# Fitting a nanobody to an AraC-type domain

How does a protein grip a surface made largely of beta strands, where charged and greasy side chains sit side by side? Covering a greasy group is usually favorable, but covering a charge strips away its water, and that cost must be repaid by a suitable partner. This is the problem posed by our target, an AraC-type arabinose-binding/dimerisation domain-containing protein from Sphingobacterium.

Target sequence: MAIHTNQSTVYHKAIRSIYEHLQYGAEKPDIKVILETSATKEIRICMKNNQLMKTHKSPFPIVIHIVQGAIRLGIATEIYDMKSGDIIGLESNIPHDLTATEDTIIRLSISHSDTAKRVQEVVNTSE

Starting nanobody (VHH), 124 residues: EVQLVESGGGLVQPGGSLRLSCAASGFTDFSKLTIGWVRRAPGKGEELVARIEPGDGITSYADSVKGRFTISADISKNTAYLQMNSLRVEDTAVYYCAKPKAITSSGSDSKVYWGQGTLVTVSS

Folding the sequences together gives this model.
């Protein structure tokens, strides 16, 4: 039986910092996978003030953690104003959008069965 | 007094167009609101059709209306609009303009406001 932690794990037992080599895109959010285990992928999203991720959904549950800054998270008819330290979990297939209301660092935790490519495509179609 | 007042509903044939208006009054700063259009059809729940943040110009749409409906706002008139093109029978509903509440980790800091609704009927 294959051991998942040895083959699919990125940066196993390596300390990573969400602040390492910060990059903000001039026009669109910047994303980077900073850590991966057999259970989750941890993606850093850097958003300049007023950048957005247009409405999208994940086929798997996700966790959004505001490491620094602030966003406005839209879910259906509700608006969640999240600031540094705030965290929210969304079940699979919940449409949502995000707007940075200041320069913001987000940690996005997605299922290992999900992909960073899906997140990059959302960025590519966002303004 | 805070109010949202819809207008522009009516009867239209499939393939036709309507423009709904939502006039806001009594708010301190319209540009800082979020305004949405929610529709309710007989026998169905509520569906957020479109949402706009007038100050930022950010919009979002339900998949069922993407490419056919356009939400916009005129800050100088404190008014949001929903341009509905290529209308279908399944778009028949009462359309409500809404201002959702803002939710934070410490609770809610604003009230939810709804208009009275305007009926849109798409029928041959």
């Amino acid at each position: 039986m294959a051991i998942h932690t040895n083959q699919s794990t990125v940066y196993h037992k390596a300390i990573r910092s969400i602040y390492e080599h910060l990059q903000y895109g001039a026009e669109k959010p910047d994303i980077k996978v900073i850590l991966e285990t057999s259970a989750t992928k941890e993606i850093r999203i850097c958003m300049k003030n007023n950048q957005l991720m247009k409405t999208h959904k994940s086929p798997f549950p996700i966790v959004i953690h505001i490491v620094q800054g602030a966003i406005r998270l839209g879910i259906a008819t509700e608006i969640y104003d999240m600031k540094s330290g705030d965290i929210i979990g969304l079940e699979s297939n919940i449409p949502h959008d995000l707007t940075a209301t200041e320069d913001t660092i987000i940690r996005l935790s997605i299922s290992h069965s999900d992909t960073a490519k899906r997140v990059q495509e959302v960025v590519n179609t966002s303004e | 007094e805070v109010q949202l007042v819809e207008s522009g509903g009516g009867l239209v044939q499939p393939g036709g167009s309507l423009r709904l208006s939502c006039a806001a009054s009594g708010f301190t700063d319209f540009s800082k609101l979020t305004i949405g259009w929610v529709r309710r059809a007989p026998g169905k729940g509520e569906e957020l059709v479109a949402r706009i943040e007038p100050g930022d110009g950010i919009t979002s749409y339900a998949d069922s209306v993407k490419g056919r409906f356009t939400i916009s706002a005129d800050i100088s008139k404190n008014t949001a609009y929903l341009q509905m093109n290529s209308l279908r029978v399944e778009d028949t509903a009462v359309y409500y303009c809404a201002k959702p509440k803002a939710i934070t980790s410490s609770g809610s800091d604003s009230k939810v406001y709804w208009g009275q609704g305007t009926l849109v009927t798409v029928s041959s």

All structures and binding effects here are computed rather than measured, and they may be mistaken. Numbering runs sequentially along each chain, not by an antibody scheme. Mutations are always in the binder, whose variable loops are CDR1, CDR2 and CDR3. Each design is built on the current lead and compared with it, beginning with the starting nanobody.

## Across the three loops

Does T34L/D56L/I103D hurt binding to the target?

Prediction: Yes, binding suffers. CDR1 gains a leucine, CDR2 trades an acid for another leucine, and CDR3 trades a greasy side chain for an acid. Neither this design nor the start has a reliable placement on the target, so contacts cannot explain the loss.

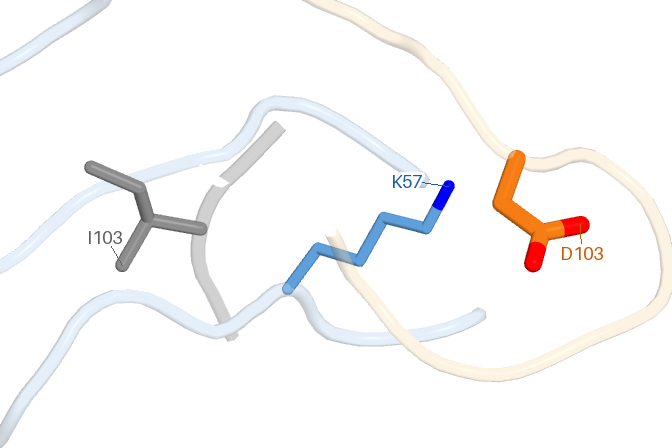
I103D near target Lys57, with the old binder laid onto the new pose, the old side chain gray, the new one orange and target residues blue. These views use one predicted model apiece and draw its polar contacts as dashes; the text counts only contacts that most of the models share.

Can you tell me whether R51Y loses or gains affinity relative to the current lead?

Prediction: It loses affinity. A flexible, positive arginine in CDR2 becomes a neutral aromatic residue, and the binder's position remains uncertain.

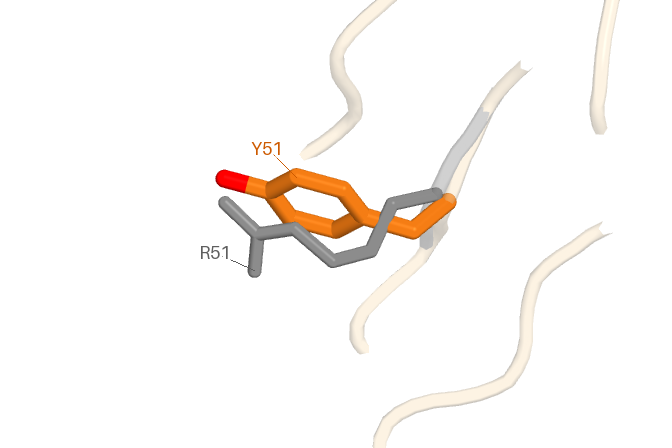
R51Y, with the old binder laid onto the new pose and no target residue close enough to draw.

Is T34A/P100M/K101R a neutral change as far as binding goes?

Prediction: No, it is detrimental. CDR1 loses a hydroxyl, while CDR3 gives up a rigid proline and swaps one positive residue for another. With no dependable complex to inspect, we cannot apportion the blame.

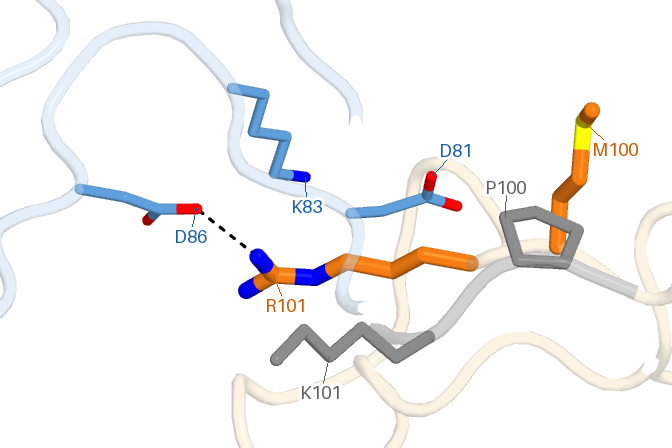
K101R and P100M with target Asp81, Lys83 and Asp86, the old binder overlaid on the new pose.

Would R51I bind better or worse than the current lead?

Prediction: Worse. Isoleucine puts a shorter, branched hydrocarbon in place of the CDR2 arginine, and again no trustworthy arrangement emerges.

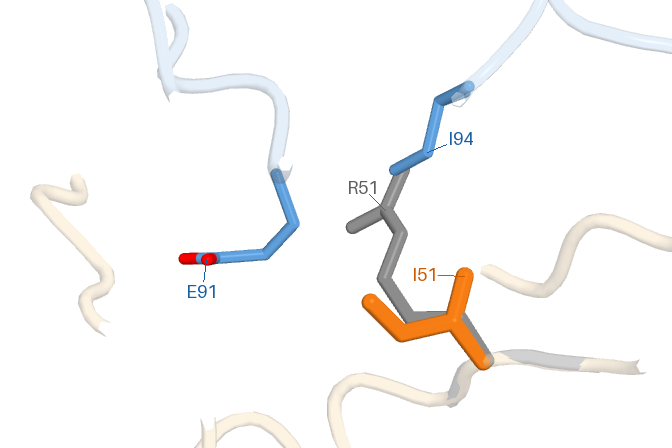
R51I with target Glu91 and Ile94, the old binder overlaid on the new pose.

Take R51S at the same position: does it hurt binding?

Prediction: Yes, it does. The docking is still unresolved, but aromatic, aliphatic and small polar replacements have now all fallen behind. This suggests that the charge or reach of binder Arg51 is useful.

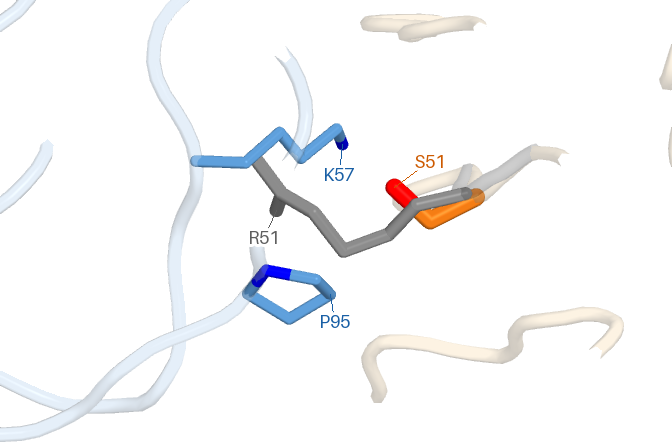
R51S with target Lys57 and Pro95, the old binder overlaid on the new pose.

What would you say of T34A alone: does it lose or gain affinity?

Prediction: It loses affinity. Alanine trims a hydroxyl and a methyl group from this CDR1 position. The complex is too uncertain to show why that matters.

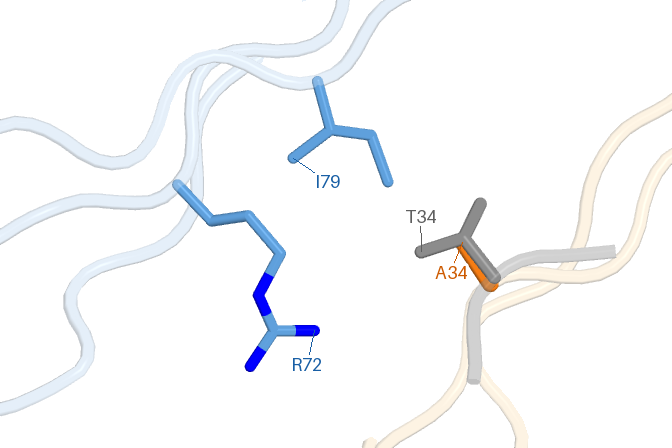
T34A with target Arg72 and Ile79.

Is I58V neutral for binding?

Prediction: Yes, about neutral. Valine keeps the branched, greasy character of this CDR2 residue with one carbon fewer. The binder still has no settled position, and the start remains the current lead.

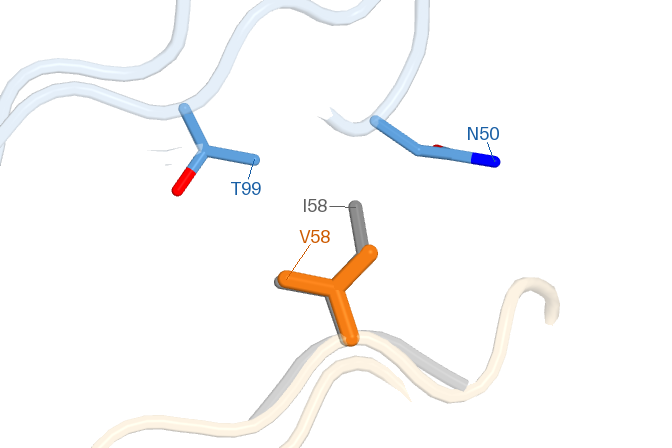
I58V with target Asn50 and Thr99, the old binder overlaid on the new pose.

## The middle of CDR3

Would S105F bind better or worse than the current lead?

Prediction: Worse. A small polar side chain becomes a large hydrophobic ring, which generally pays only if it finds somewhere to bury itself. There are no reliable contacts here to test that explanation.

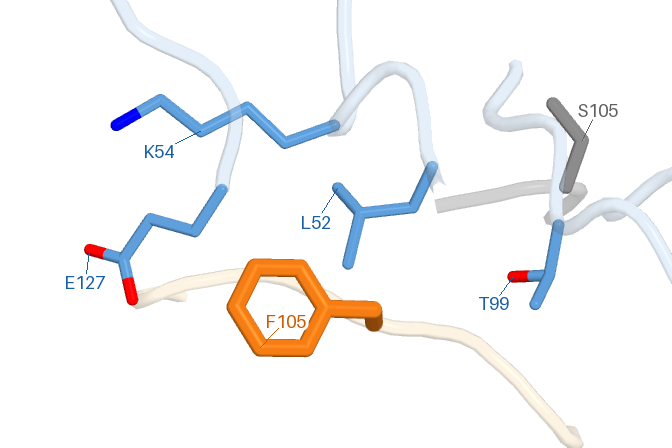
S105F with target Leu52, Lys54, Thr99 and Glu127, the old binder overlaid on the new pose.

Now tell me: does A102R hurt binding?

Prediction: No, it helps a great deal. Where the alanine version had no convincing placement, the binder now settles onto the target's strands. Its Arg102 forms a salt bridge with target Asp81 and lies against target Ile79.

Arginine plausibly suits this spot because its long stem can cover a greasy residue while its tip reaches an acid. It also comes near the like charge of target Arg72, apparently a tolerable cost. A102R is carried forward in the current lead.

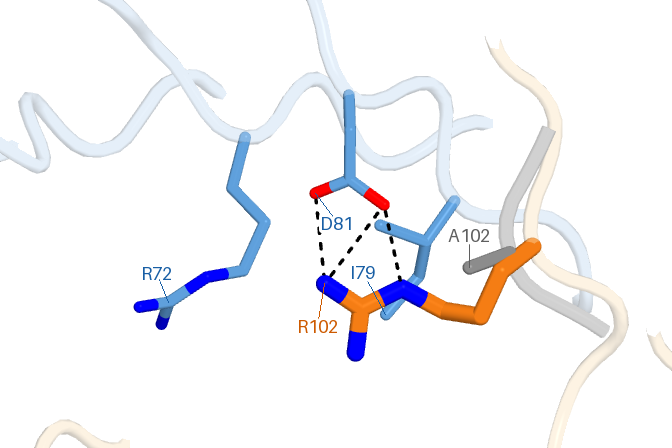
A102R with target Arg72, Ile79 and Asp81.

## CDR2 and its neighbors

Can you say whether E53Y loses or gains affinity?

Prediction: It gains affinity. Binder Glu53, in CDR2, rested against target Arg72 and formed a salt bridge with it. Tyr53 gives up the bridge but lies against both Arg72 and Ile79 of the target. A broad ring may be worth more here than an ion pair that must compete with water.

Elsewhere, binder Arg51 gains a hydrogen bond to the backbone of target Ala76. Target Thr77 picks up contact with binder Pro100 and a backbone hydrogen bond with binder Lys101. Binder Arg102 is no longer close to target Arg72, although binder Asp63 loses its salt bridge to target Lys54. E53Y joins A102R in the current lead.

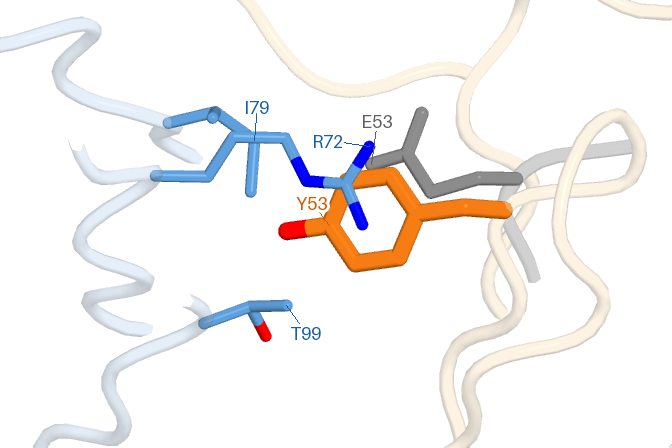
E53Y with target Arg72, Ile79 and Thr99.

Is R51P/T59V/R102S a neutral change?

Prediction: No, it is severely detrimental. Binder Arg51 had paired with target Asp97, leaned on Ile79 and bonded to the Ala76 backbone. Binder Arg102 had held target Asp81 and Ile79, whereas binder Thr59 only grazed target Leu52. After the mutations, no reliable placement remains. Losing both arginines is a likely cause, though proline may also distort CDR2.

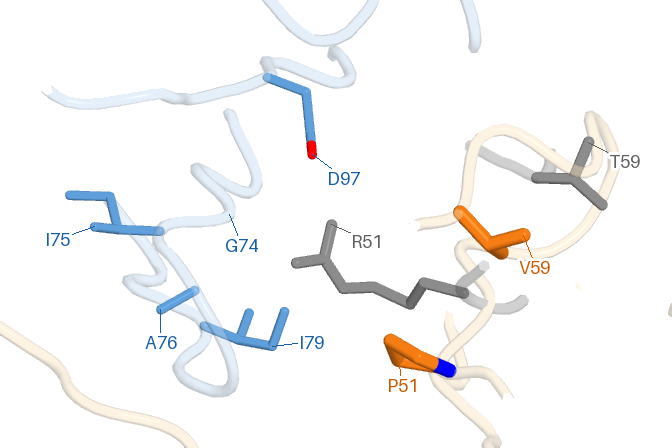
R51P and T59V with target Gly74, Ile75, Ala76, Ile79 and Asp97.

Would R51N/Y53F/T104S bind better or worse than the current lead?

Prediction: Far worse. Binder Phe53 keeps the ring contacts with target Arg72 and Ile79, and Ser104 in CDR3 sits against target Asp81, which threonine only brushed. Binder Asn51, however, makes no lasting contact, giving up the arginine's hold on target Asp97, Ile79 and Ala76.

Binder Leu48 and Pro100 also let go of target Ala76 and Thr77, while binder Lys66 and Arg102 approach the like charges of target Lys54 and Arg72. R51N is the natural suspect, given the earlier replacements there, but this design does not isolate it.

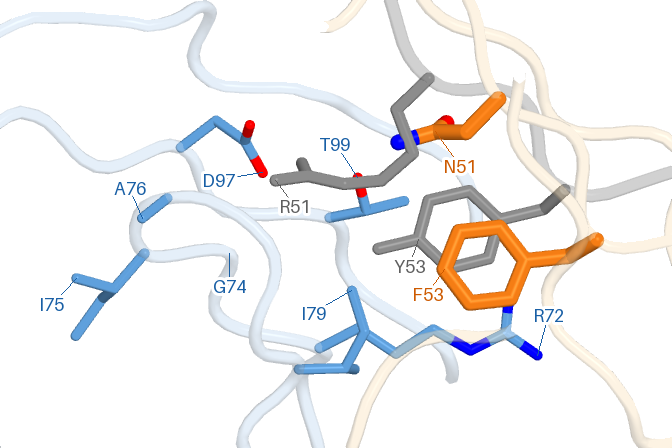
R51N and Y53F with target residues including Arg72, Ala76, Ile79 and Asp97.

Consider T34A/Y53W/V112T: does it hurt binding?

Prediction: No, it helps. Binder Trp53 spans target Arg72 and Ile79 as tyrosine did, now with a larger ring system. Ala34 in CDR1 loses threonine's contact with target Ile79, and Thr112 in CDR3 loses valine's faint touch on target Thr77. Binder Leu48 leaves target Ala76, the hydrogen bonds to the target's Ala76 and Thr77 backbone disappear, and binder Arg102 again nears target Arg72.

These contacts do not explain the gain. Tryptophan may cover the shared patch more fully, but no mutation can take the credit alone, and T34A by itself was unfavorable in the starting nanobody. All three are carried forward in the current lead.

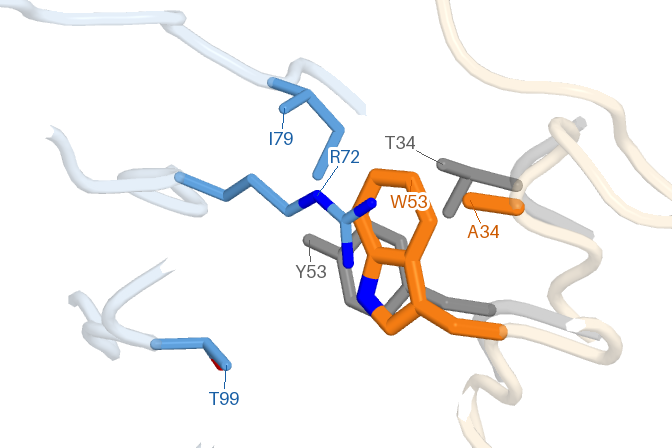
Y53W and T34A with target Arg72, Ile79 and Thr99.

Would you expect W53F/D56S/R102S to lose or gain affinity?

Prediction: It loses a great deal. Binder Phe53 stays against target Arg72 but exchanges Ile79 for Thr99. Binder Asp56 had a salt bridge with target Arg72, whereas Ser56 merely skims target Asn50. Binder Ser102 offers target Asp81 a hydrogen bond in place of a salt bridge and no longer covers Ile79. A new ion pair between binder Lys101 and target Glu78 is apparently too little compensation.

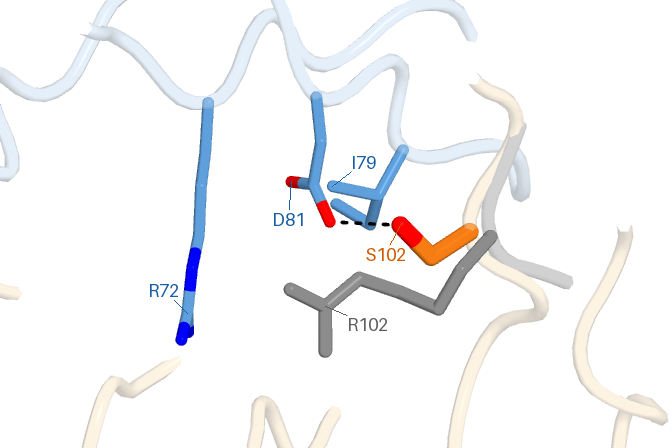
R102S with target Arg72, Ile79 and Asp81.

## CDR3 along the target's strand

Is S105K neutral as far as binding goes?

Prediction: Yes, essentially neutral. Binder Ser105 makes a hydrogen bond to target Asp86, while lysine hardly reaches that residue. Perhaps a loose charge attraction offsets the lost bond, or perhaps neither matters much. Placing a positive residue near an acid does not guarantee a salt bridge. The current lead keeps its serine.

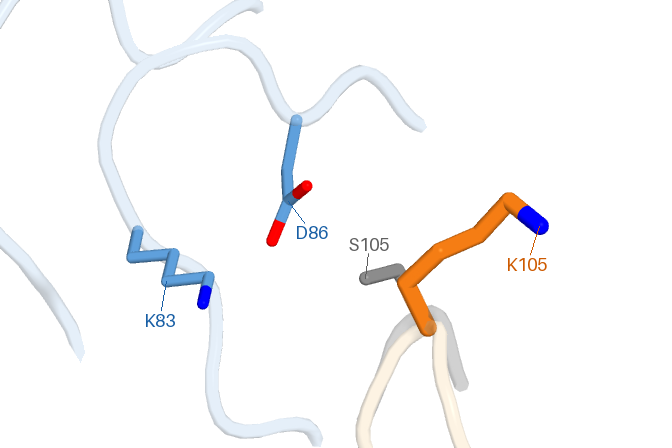
S105K with target Lys83 and Asp86.

Would I58L/R102S/I103W bind better or worse than the current lead?

Prediction: Far worse. Binder Leu58 keeps contact with target Asn50 but loses Thr99. Binder Trp103 preserves isoleucine's contacts with target Glu78 and Tyr80 and its backbone hydrogen bonds to Ile79 and Asp81, and it adds a hydrogen bond to Glu78. Binder Asp63 also regains its salt bridge with target Lys54.

Against those additions, binder Ser102 only brushes target Ile79 and Asp81. The missing arginine seems the likeliest cause, though the other mutations may contribute.

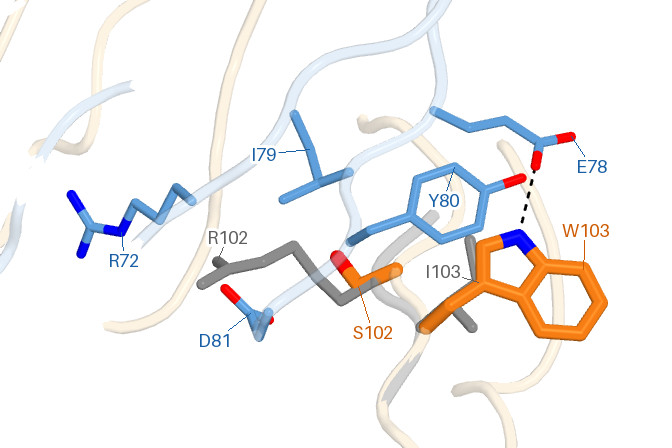
I103W and R102S with target Arg72, Glu78, Ile79, Tyr80 and Asp81.

Tell me about R102G on its own: does it hurt binding?

Prediction: Yes, binding suffers badly. Glycine loses the salt bridge with target Asp81 and keeps only a glancing contact with Ile79. The like-charge encounter with target Arg72 is gone, and binder Lys101 regains its backbone bond to target Thr77, but neither rescues the design. Glycine may also loosen the loop, yet the poor showing of alanine and of the serine-containing designs points to the arginine side chain itself.

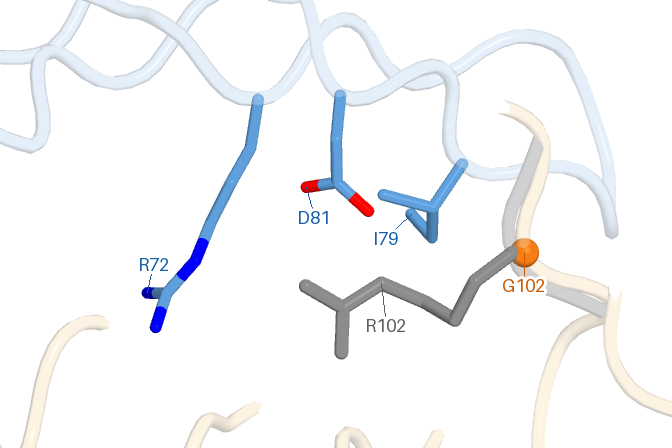
R102G with target Arg72, Ile79 and Asp81.

## The interface as a whole

The best design of the series carries T34A/E53W/A102R/V112T. It is predicted to bind far better than the start, and its interface is modelled with confidence.

Final sequence: EVQLVESGGGLVQPGGSLRLSCAASGFTDFSKLAIGWVRRAPGKGEELVARIWPGDGITSYADSVKGRFTISADISKNTAYLQMNSLRVEDTAVYYCAKPKRITSSGSDSKTYWGQGTLVTVSS

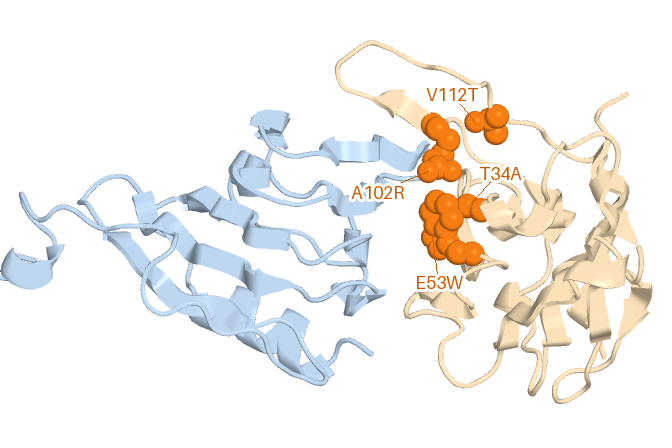
The whole final complex, with the target pale blue, the binder pale orange and the side chains that differ from the start as orange spheres.

So what does this target want from a binder? The predictions favor a CDR3 that pairs with the target's strand, backbone to backbone: binder Lys101 bonds to target Ile79, and binder Ile103 to target Ile79 and Asp81. Target Ile79 is also the greasy center of the site, covered by binder Arg51, Trp53, Pro100 and Arg102.

The clearest preference is for arginine at binder position 102, long enough to cover target Ile79 and pair with Asp81. Arginine at binder position 51 does a similar job with target Asp97. At binder position 53 an aromatic ring across target Arg72 and Ile79 is favored: tyrosine improves on glutamate by itself, while tryptophan's advantage is seen only alongside other mutations.

Around this core, binder Asp56 pairs with target Arg72, binder Ile58 rests against target Asn50 and Thr99, and the binder's framework Trp114 meets target Thr77, though their separate contributions are unestablished. Binder position 105 accepts serine or lysine, whereas phenylalanine was unfavorable in the starting nanobody.

Above all, the predictions argue against replacing either arginine with a short or uncharged residue, even when new hydrogen bonds or salt bridges appear elsewhere. They favor side chains that cover the greasy center and engage a charged neighbor at the same time.